Tuning a minibinder against MntA

The target is the protein adenylyltransferase MntA from Thermococcus cleftensis: MAMLTLEEIESILTAHKKELRERFGVREIGVFGSYVRGEAKEDSDVDILVDFEEIPSLLKFIELEEYLEALLGLRVDLVMKSSLKSGIAKTVLREVVYV

The starting minibinder has 63 residues: SPRRIAKVVKAFFPDPLADIKFEDVKEKEDLITLLRKAMSSDAFEKQPEKIKEEMREMLESLQ

The target site has a hydrophobic patch (I55, L58, F61, I62, M80), an acidic flank (E65, E66, E69, D77) and a loop spanning S83 to S86. The binder faces it with helices 1 and 4 and adjoining loops. All structures and outcomes here are computed, not measured. Mutations are always in the binder, and each variant is made from and compared with the current lead, initially the starting design.

Problem: What does I5F+K7H do in helix 1?

Solution: It probably ranks lower. F5 sits more fully against target I62, but H7 loses the lysine's salt bridge to target E65 and hydrogen bond to the V76 backbone. A shorter, mostly neutral histidine may suit this acidic flank poorly.

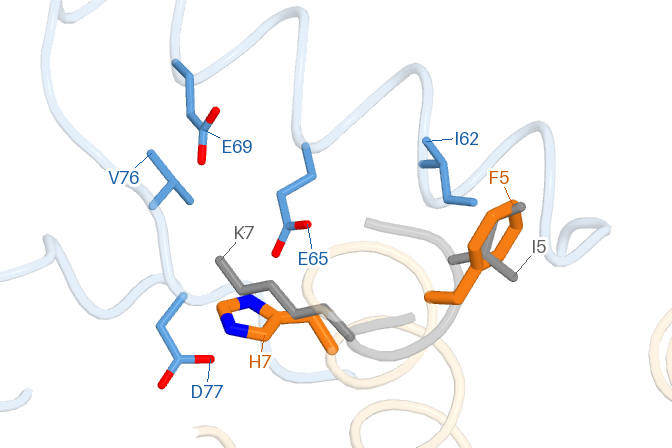
K7H+I5F near target I62, E65 and V76, with old side chains gray, new ones orange and target residues blue. In every panel, a dashed line is a polar contact in that particular model; the discussion ignores those that don't recur across predictions.

Problem: How does K50T+E54W fare in helix 4?

Solution: It ranks far lower, with no reliable docking. K50 only grazes target S57, whereas E54 hydrogen-bonds to the backbone of target L58 and L59. Carboxylates suit the exposed amides at a helix's start, so losing E54 is the likelier cause.

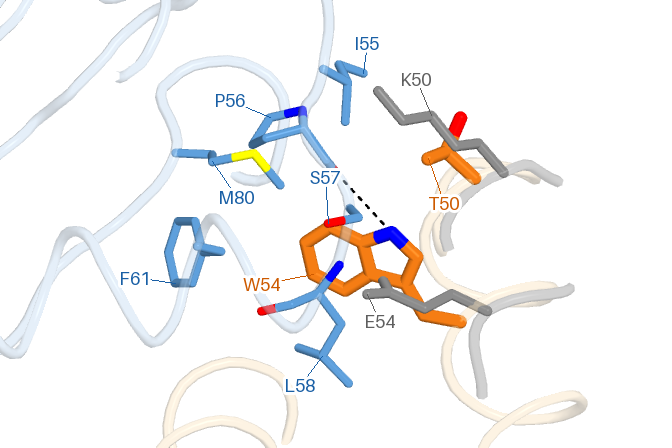
E54W+K50T near target S57 and L58, with the old binder overlaid on the new pose.

Problem: What follows from F12N+I51F?

Solution: Predicted affinity falls sharply, and the pose becomes uncertain. In the current lead, F12 of helix 1 nestles among target I55, L58, F61 and M80, while I51 of helix 4 meets target S57 and L58. Small, polar asparagine probably cannot cover that greasy patch.

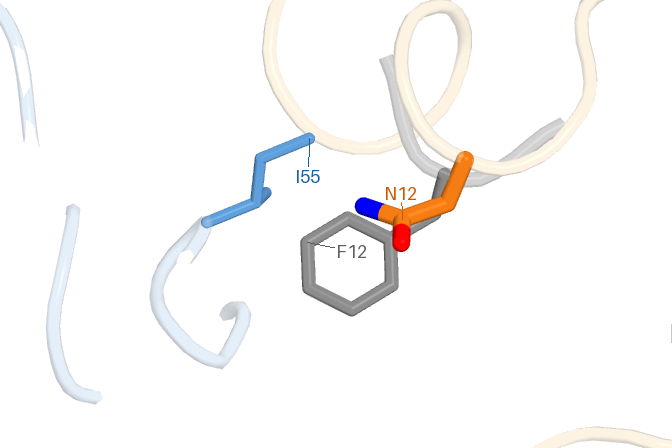
F12N near target I55, with the old binder overlaid on the new pose.

Problem: How does F12K+P48W compare?

Solution: It ranks far lower and cannot be placed reliably. The binder's loop residue P48 only brushes target I55, so suspicion falls mainly on putting a charge where F12 meets hydrophobic side chains.

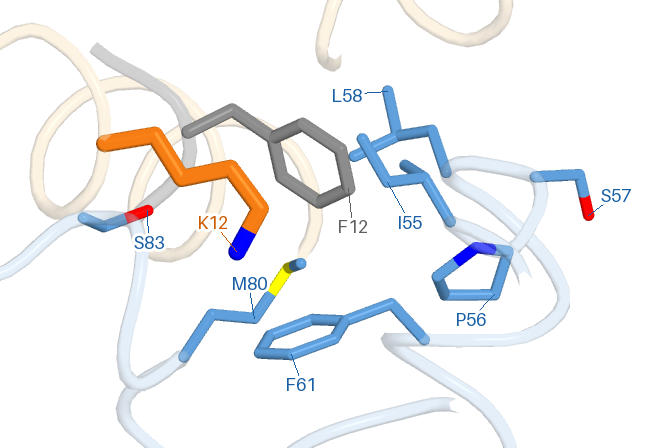
F12K near target I55, L58, F61 and M80.

Problem: What about F12I+P48M+I51Q?

Solution: It is predicted to be strongly deleterious, again without a dependable pose. Isoleucine keeps position 12 hydrophobic, hinting that the ring's size and shape matter too, although the other mutations, beside target I55 and L58, could contribute.

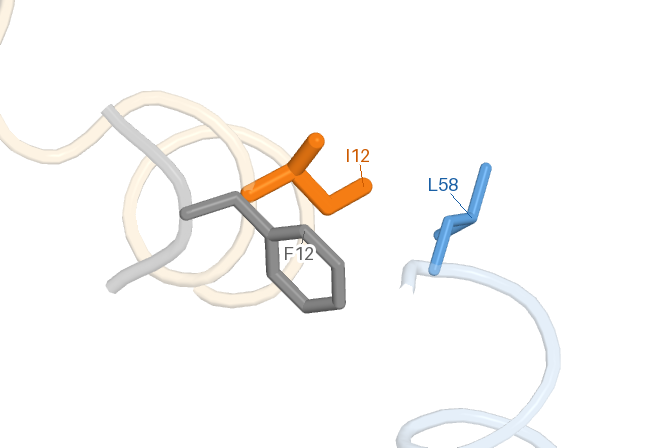
F12I near target L58, with the old binder overlaid on the new pose.

Problem: What happens with R4Y+K7Y in helix 1?

Solution: It is predicted to weaken binding greatly, leaving the docking unresolved. R4 forms salt bridges with target E65, E66 and E69, and K7 with E65. Tyrosines cannot supply that charge pairing, a plausible reason for the loss.

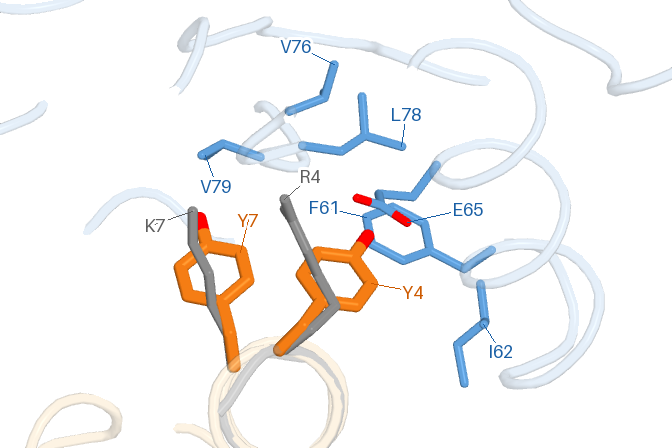
R4Y+K7Y near target I62, E65 and V76, with the old binder overlaid on the new pose.

Problem: Where does V8G+A18P rank?

Solution: Probably lower. V8 rests against target F61 and I62, which glycine scarcely reaches, while P18 in the loop only skims target K85. Glycine may also loosen helix 1, and binder I51 and M55 lose their packing against target L58.

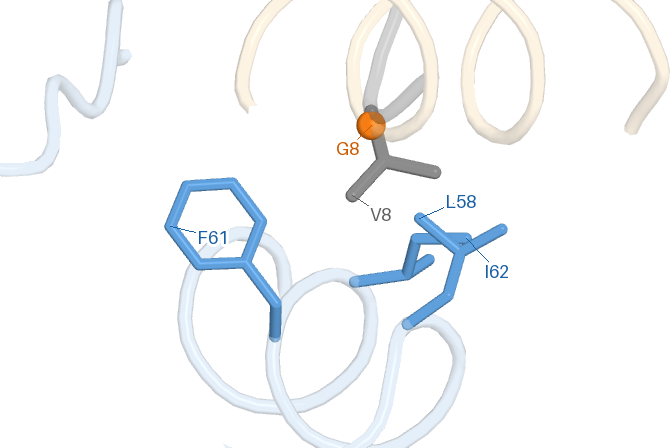
V8G near target L58, F61 and I62.

Problem: What does D15V+A18P do in the loop after helix 1?

Solution: The modelled interface deteriorates severely, with no trustworthy pose. D15 lies against target K85, where an acid should fit better than valine. The previous variant carries A18P with a milder loss, which tentatively implicates D15V.

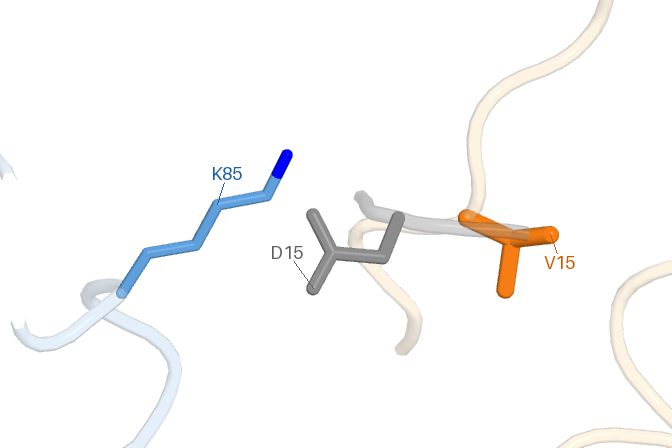
D15V near target K85.

Problem: How does Q47L+I51V fare?

Solution: It is predicted to be neutral, so the starting design remains the current lead. L47 adds loop packing against target I55, while the smaller V51 withdraws from target S57 and L58. These effects may cancel.

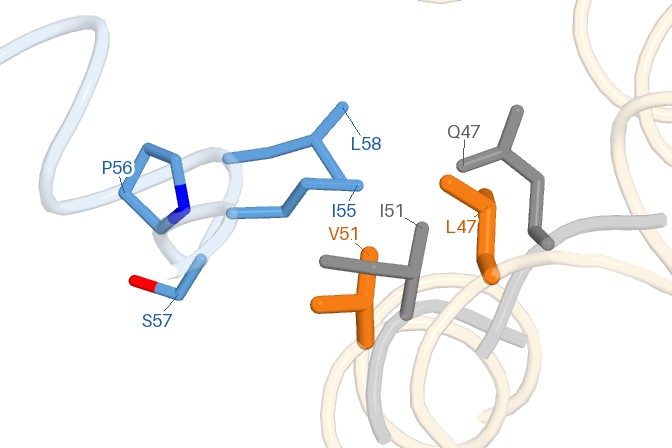
I51V+Q47L near target I55, S57 and L58.

Problem: What follows from P2L+D15E?

Solution: It ranks slightly higher and becomes the current lead. Position 2 has no lasting target contact either way, and E15 lies against target K85 as D15 does. The negative charge is preserved, but the contacts do not explain the gain.

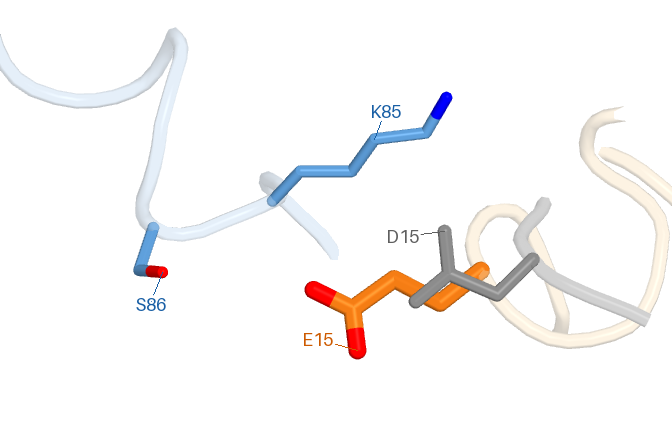
D15E near target K85 and S86.

Problem: How does K7H+A11R+K50E compare?

Solution: Predicted affinity falls steeply. R11 gains a salt bridge to target D77 and a hydrogen bond to the L78 backbone, but gives up alanine's packing against target F61. H7 trades the salt bridge with target E65 for a hydrogen bond, and E50 loses lysine's bond to the target I55 backbone. The new polar contacts apparently cannot repay these losses.

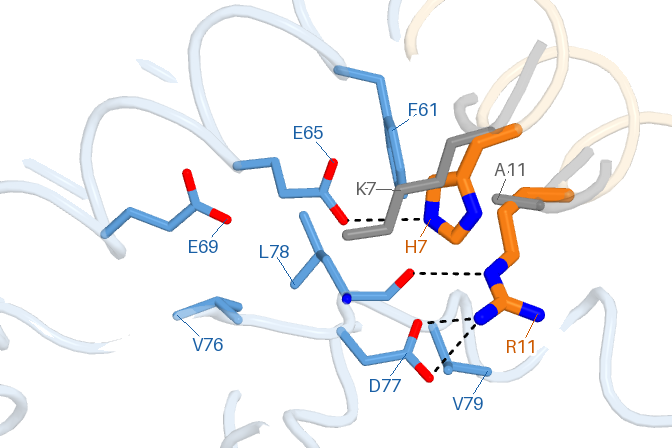
A11R+K7H near target F61, E65, D77 and L78.

Problem: What does V8A+K10D do in helix 1?

Solution: The modelled interface improves, and both mutations are carried forward. A8 keeps packing against target I62, though no longer against L58 and F61. Unlike the unengaged K10, D10 forms a salt bridge and a backbone hydrogen bond with target K85. Binder K7 also pairs with target D77, and the A11 backbone bonds to target S83. Better charge matching may outweigh the reduced packing.

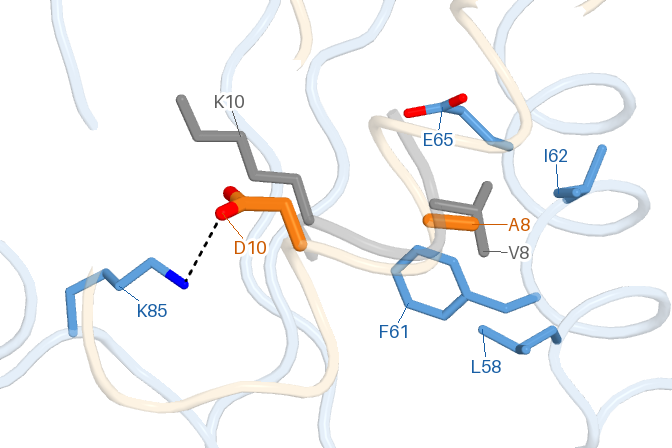
V8A+K10D near target F61, I62 and K85.

Problem: What happens with K7Y+F12Y+E54Y?

Solution: It is predicted to be highly deleterious, and no clear pose emerges. It removes the charge facing target E65 and D77, brings a hydroxyl to the hydrophobic patch, and replaces the carboxylate bonded to the backbone of target L58 and L59. Any of these could be responsible.

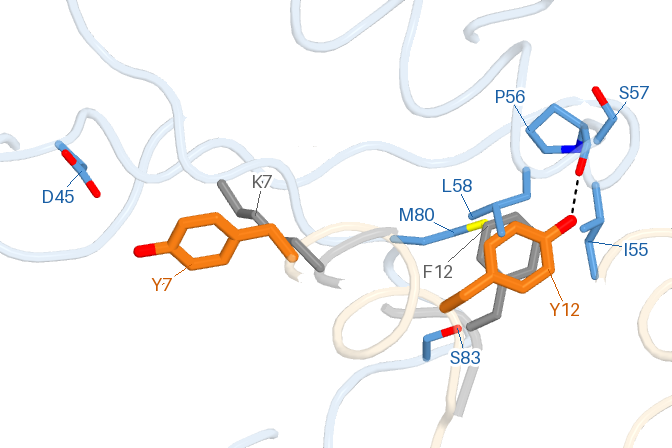
F12Y+K7Y, shown with target I55, L58 and M80.

Problem: Where does E15Q+K50M+I51Y rank?

Solution: Far lower. Q15 loses glutamate's hydrogen bond to target S86, and M50 loses lysine's to the target I55 backbone. M50 and Y51 both lean on target S57, with Y51 also reaching L58, but this packing seems a poor substitute.

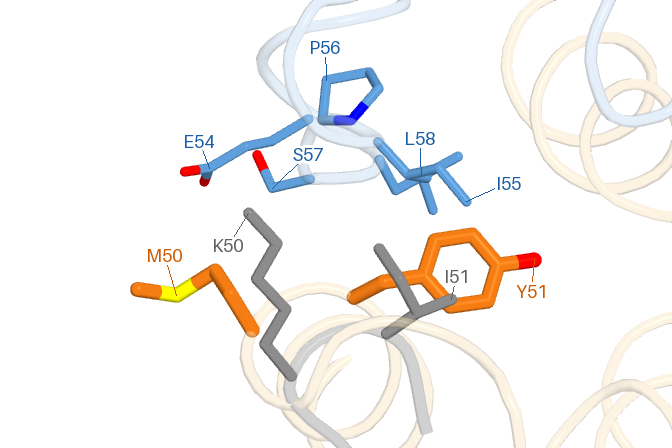
I51Y+K50M near target I55, S57 and L58.

Problem: What about D10L+A18P+I51V?

Solution: It is predicted to be beneficial and becomes the current lead. L10 gives up the bonds to target K85, which P18 only grazes, and V51 eases away from target S57. Meanwhile binder P14, K50 and M58 gain packing against target K85, P56 and L58, respectively. The benefit may be indirect, since the mutated residues' own contacts do not account for it.

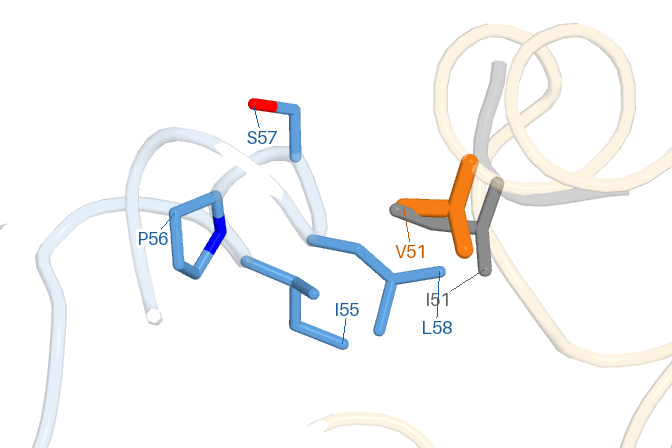
I51V near target I55, P56 and S57.

Problem: How does I5V+P48L fare?

Solution: It ranks far lower. Position 5 still just brushes target I62, but L48 loses proline's packing against target I55. The pose shifts, and binder A11 leaves target F61. Proline's rigidity may help position the loop before helix 4.

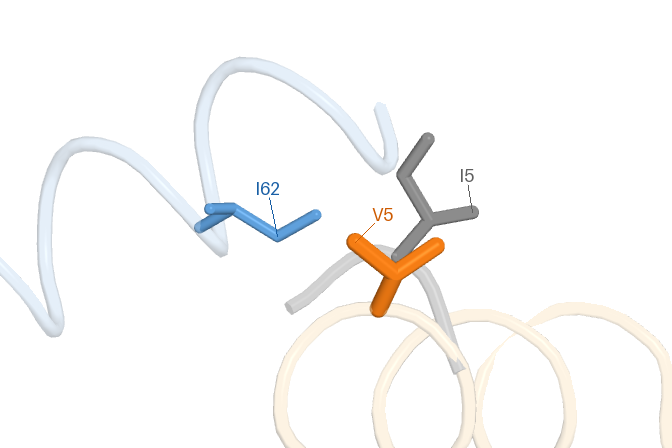
I5V near target I62.

Problem: How does I5V+L10D compare?

Solution: It is predicted to strengthen binding and becomes the current lead. V5 remains at the fringe of target I62, while D10 restores the bonds to target K85. Binder K7 regains target D77, and A11 regains target S83. This polar network plausibly drives the gain, and the presence of I5V here points to P48L in the previous loss.

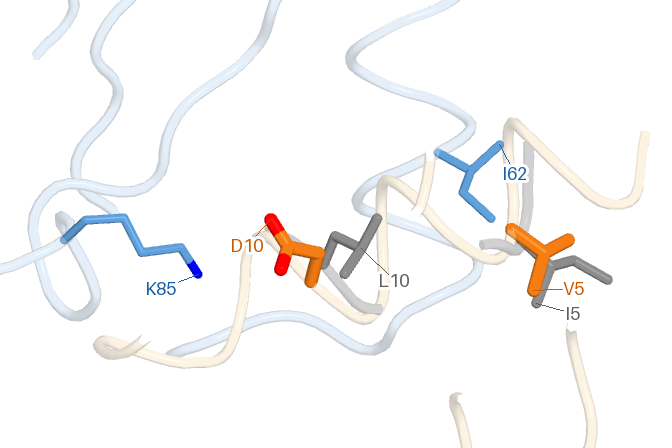
L10D+I5V near target K85 and I62.

Problem: What follows from V9I+D10L+S61A?

Solution: Predicted affinity falls, and the current lead stands. I9 meets target L58 as valine does, and binder position 61 stays out of contact. L10 lets go of target K85, and the links to target D77 and S83 disappear too. That loss may explain the result, although D10L is tolerated when introduced with A18P+I51V, so context seems to matter.

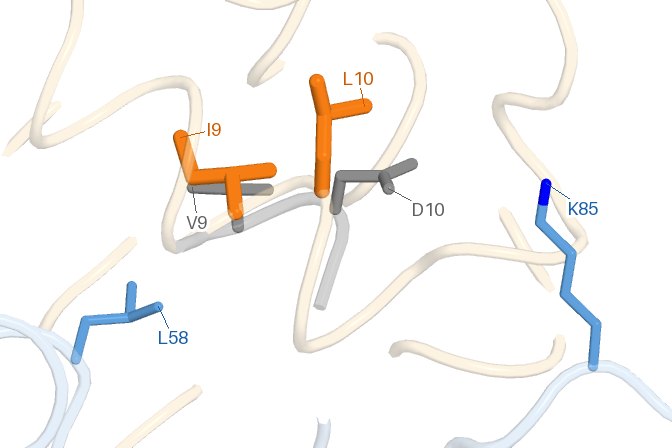
V9I+D10L near target L58 and K85.

The best design carries P2L+I5V+V8A+K10D+D15E+A18P+I51V and ranks far higher than the start, with a confidently modelled interface: SLRRVAKAVDAFFPEPLPDIKFEDVKEKEDLITLLRKAMSSDAFEKQPEKVKEEMREMLESLQ

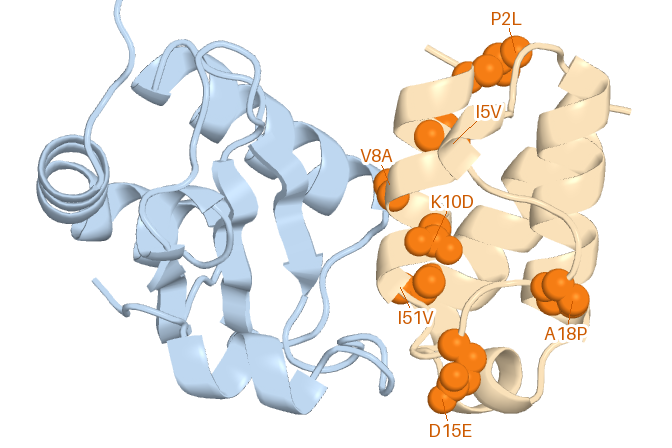
The final complex, with the target pale blue, the binder pale orange and side chains that differ from the start as orange spheres.

The predictions favor a hydrophobic centre bordered by matched charges, though no mutation is tested alone. On the binder, F12 covers the target's hydrophobic patch, supported by alanines at 8 and 11 and by V9 and M55 against target L58. Positive R4 and K7 face the acidic flank, while acids at 10 and 15 engage target K85 and S86. Binder P48 rests on target I55, K50 and E54 bond to the target backbone, and compact valine suits position 51.

The predictions discourage replacing F12 or P48, removing the charges at 4, 7, 15, 50 or 54, and placing arginine at 11, aromatics at 51 or, probably, glycine at 8.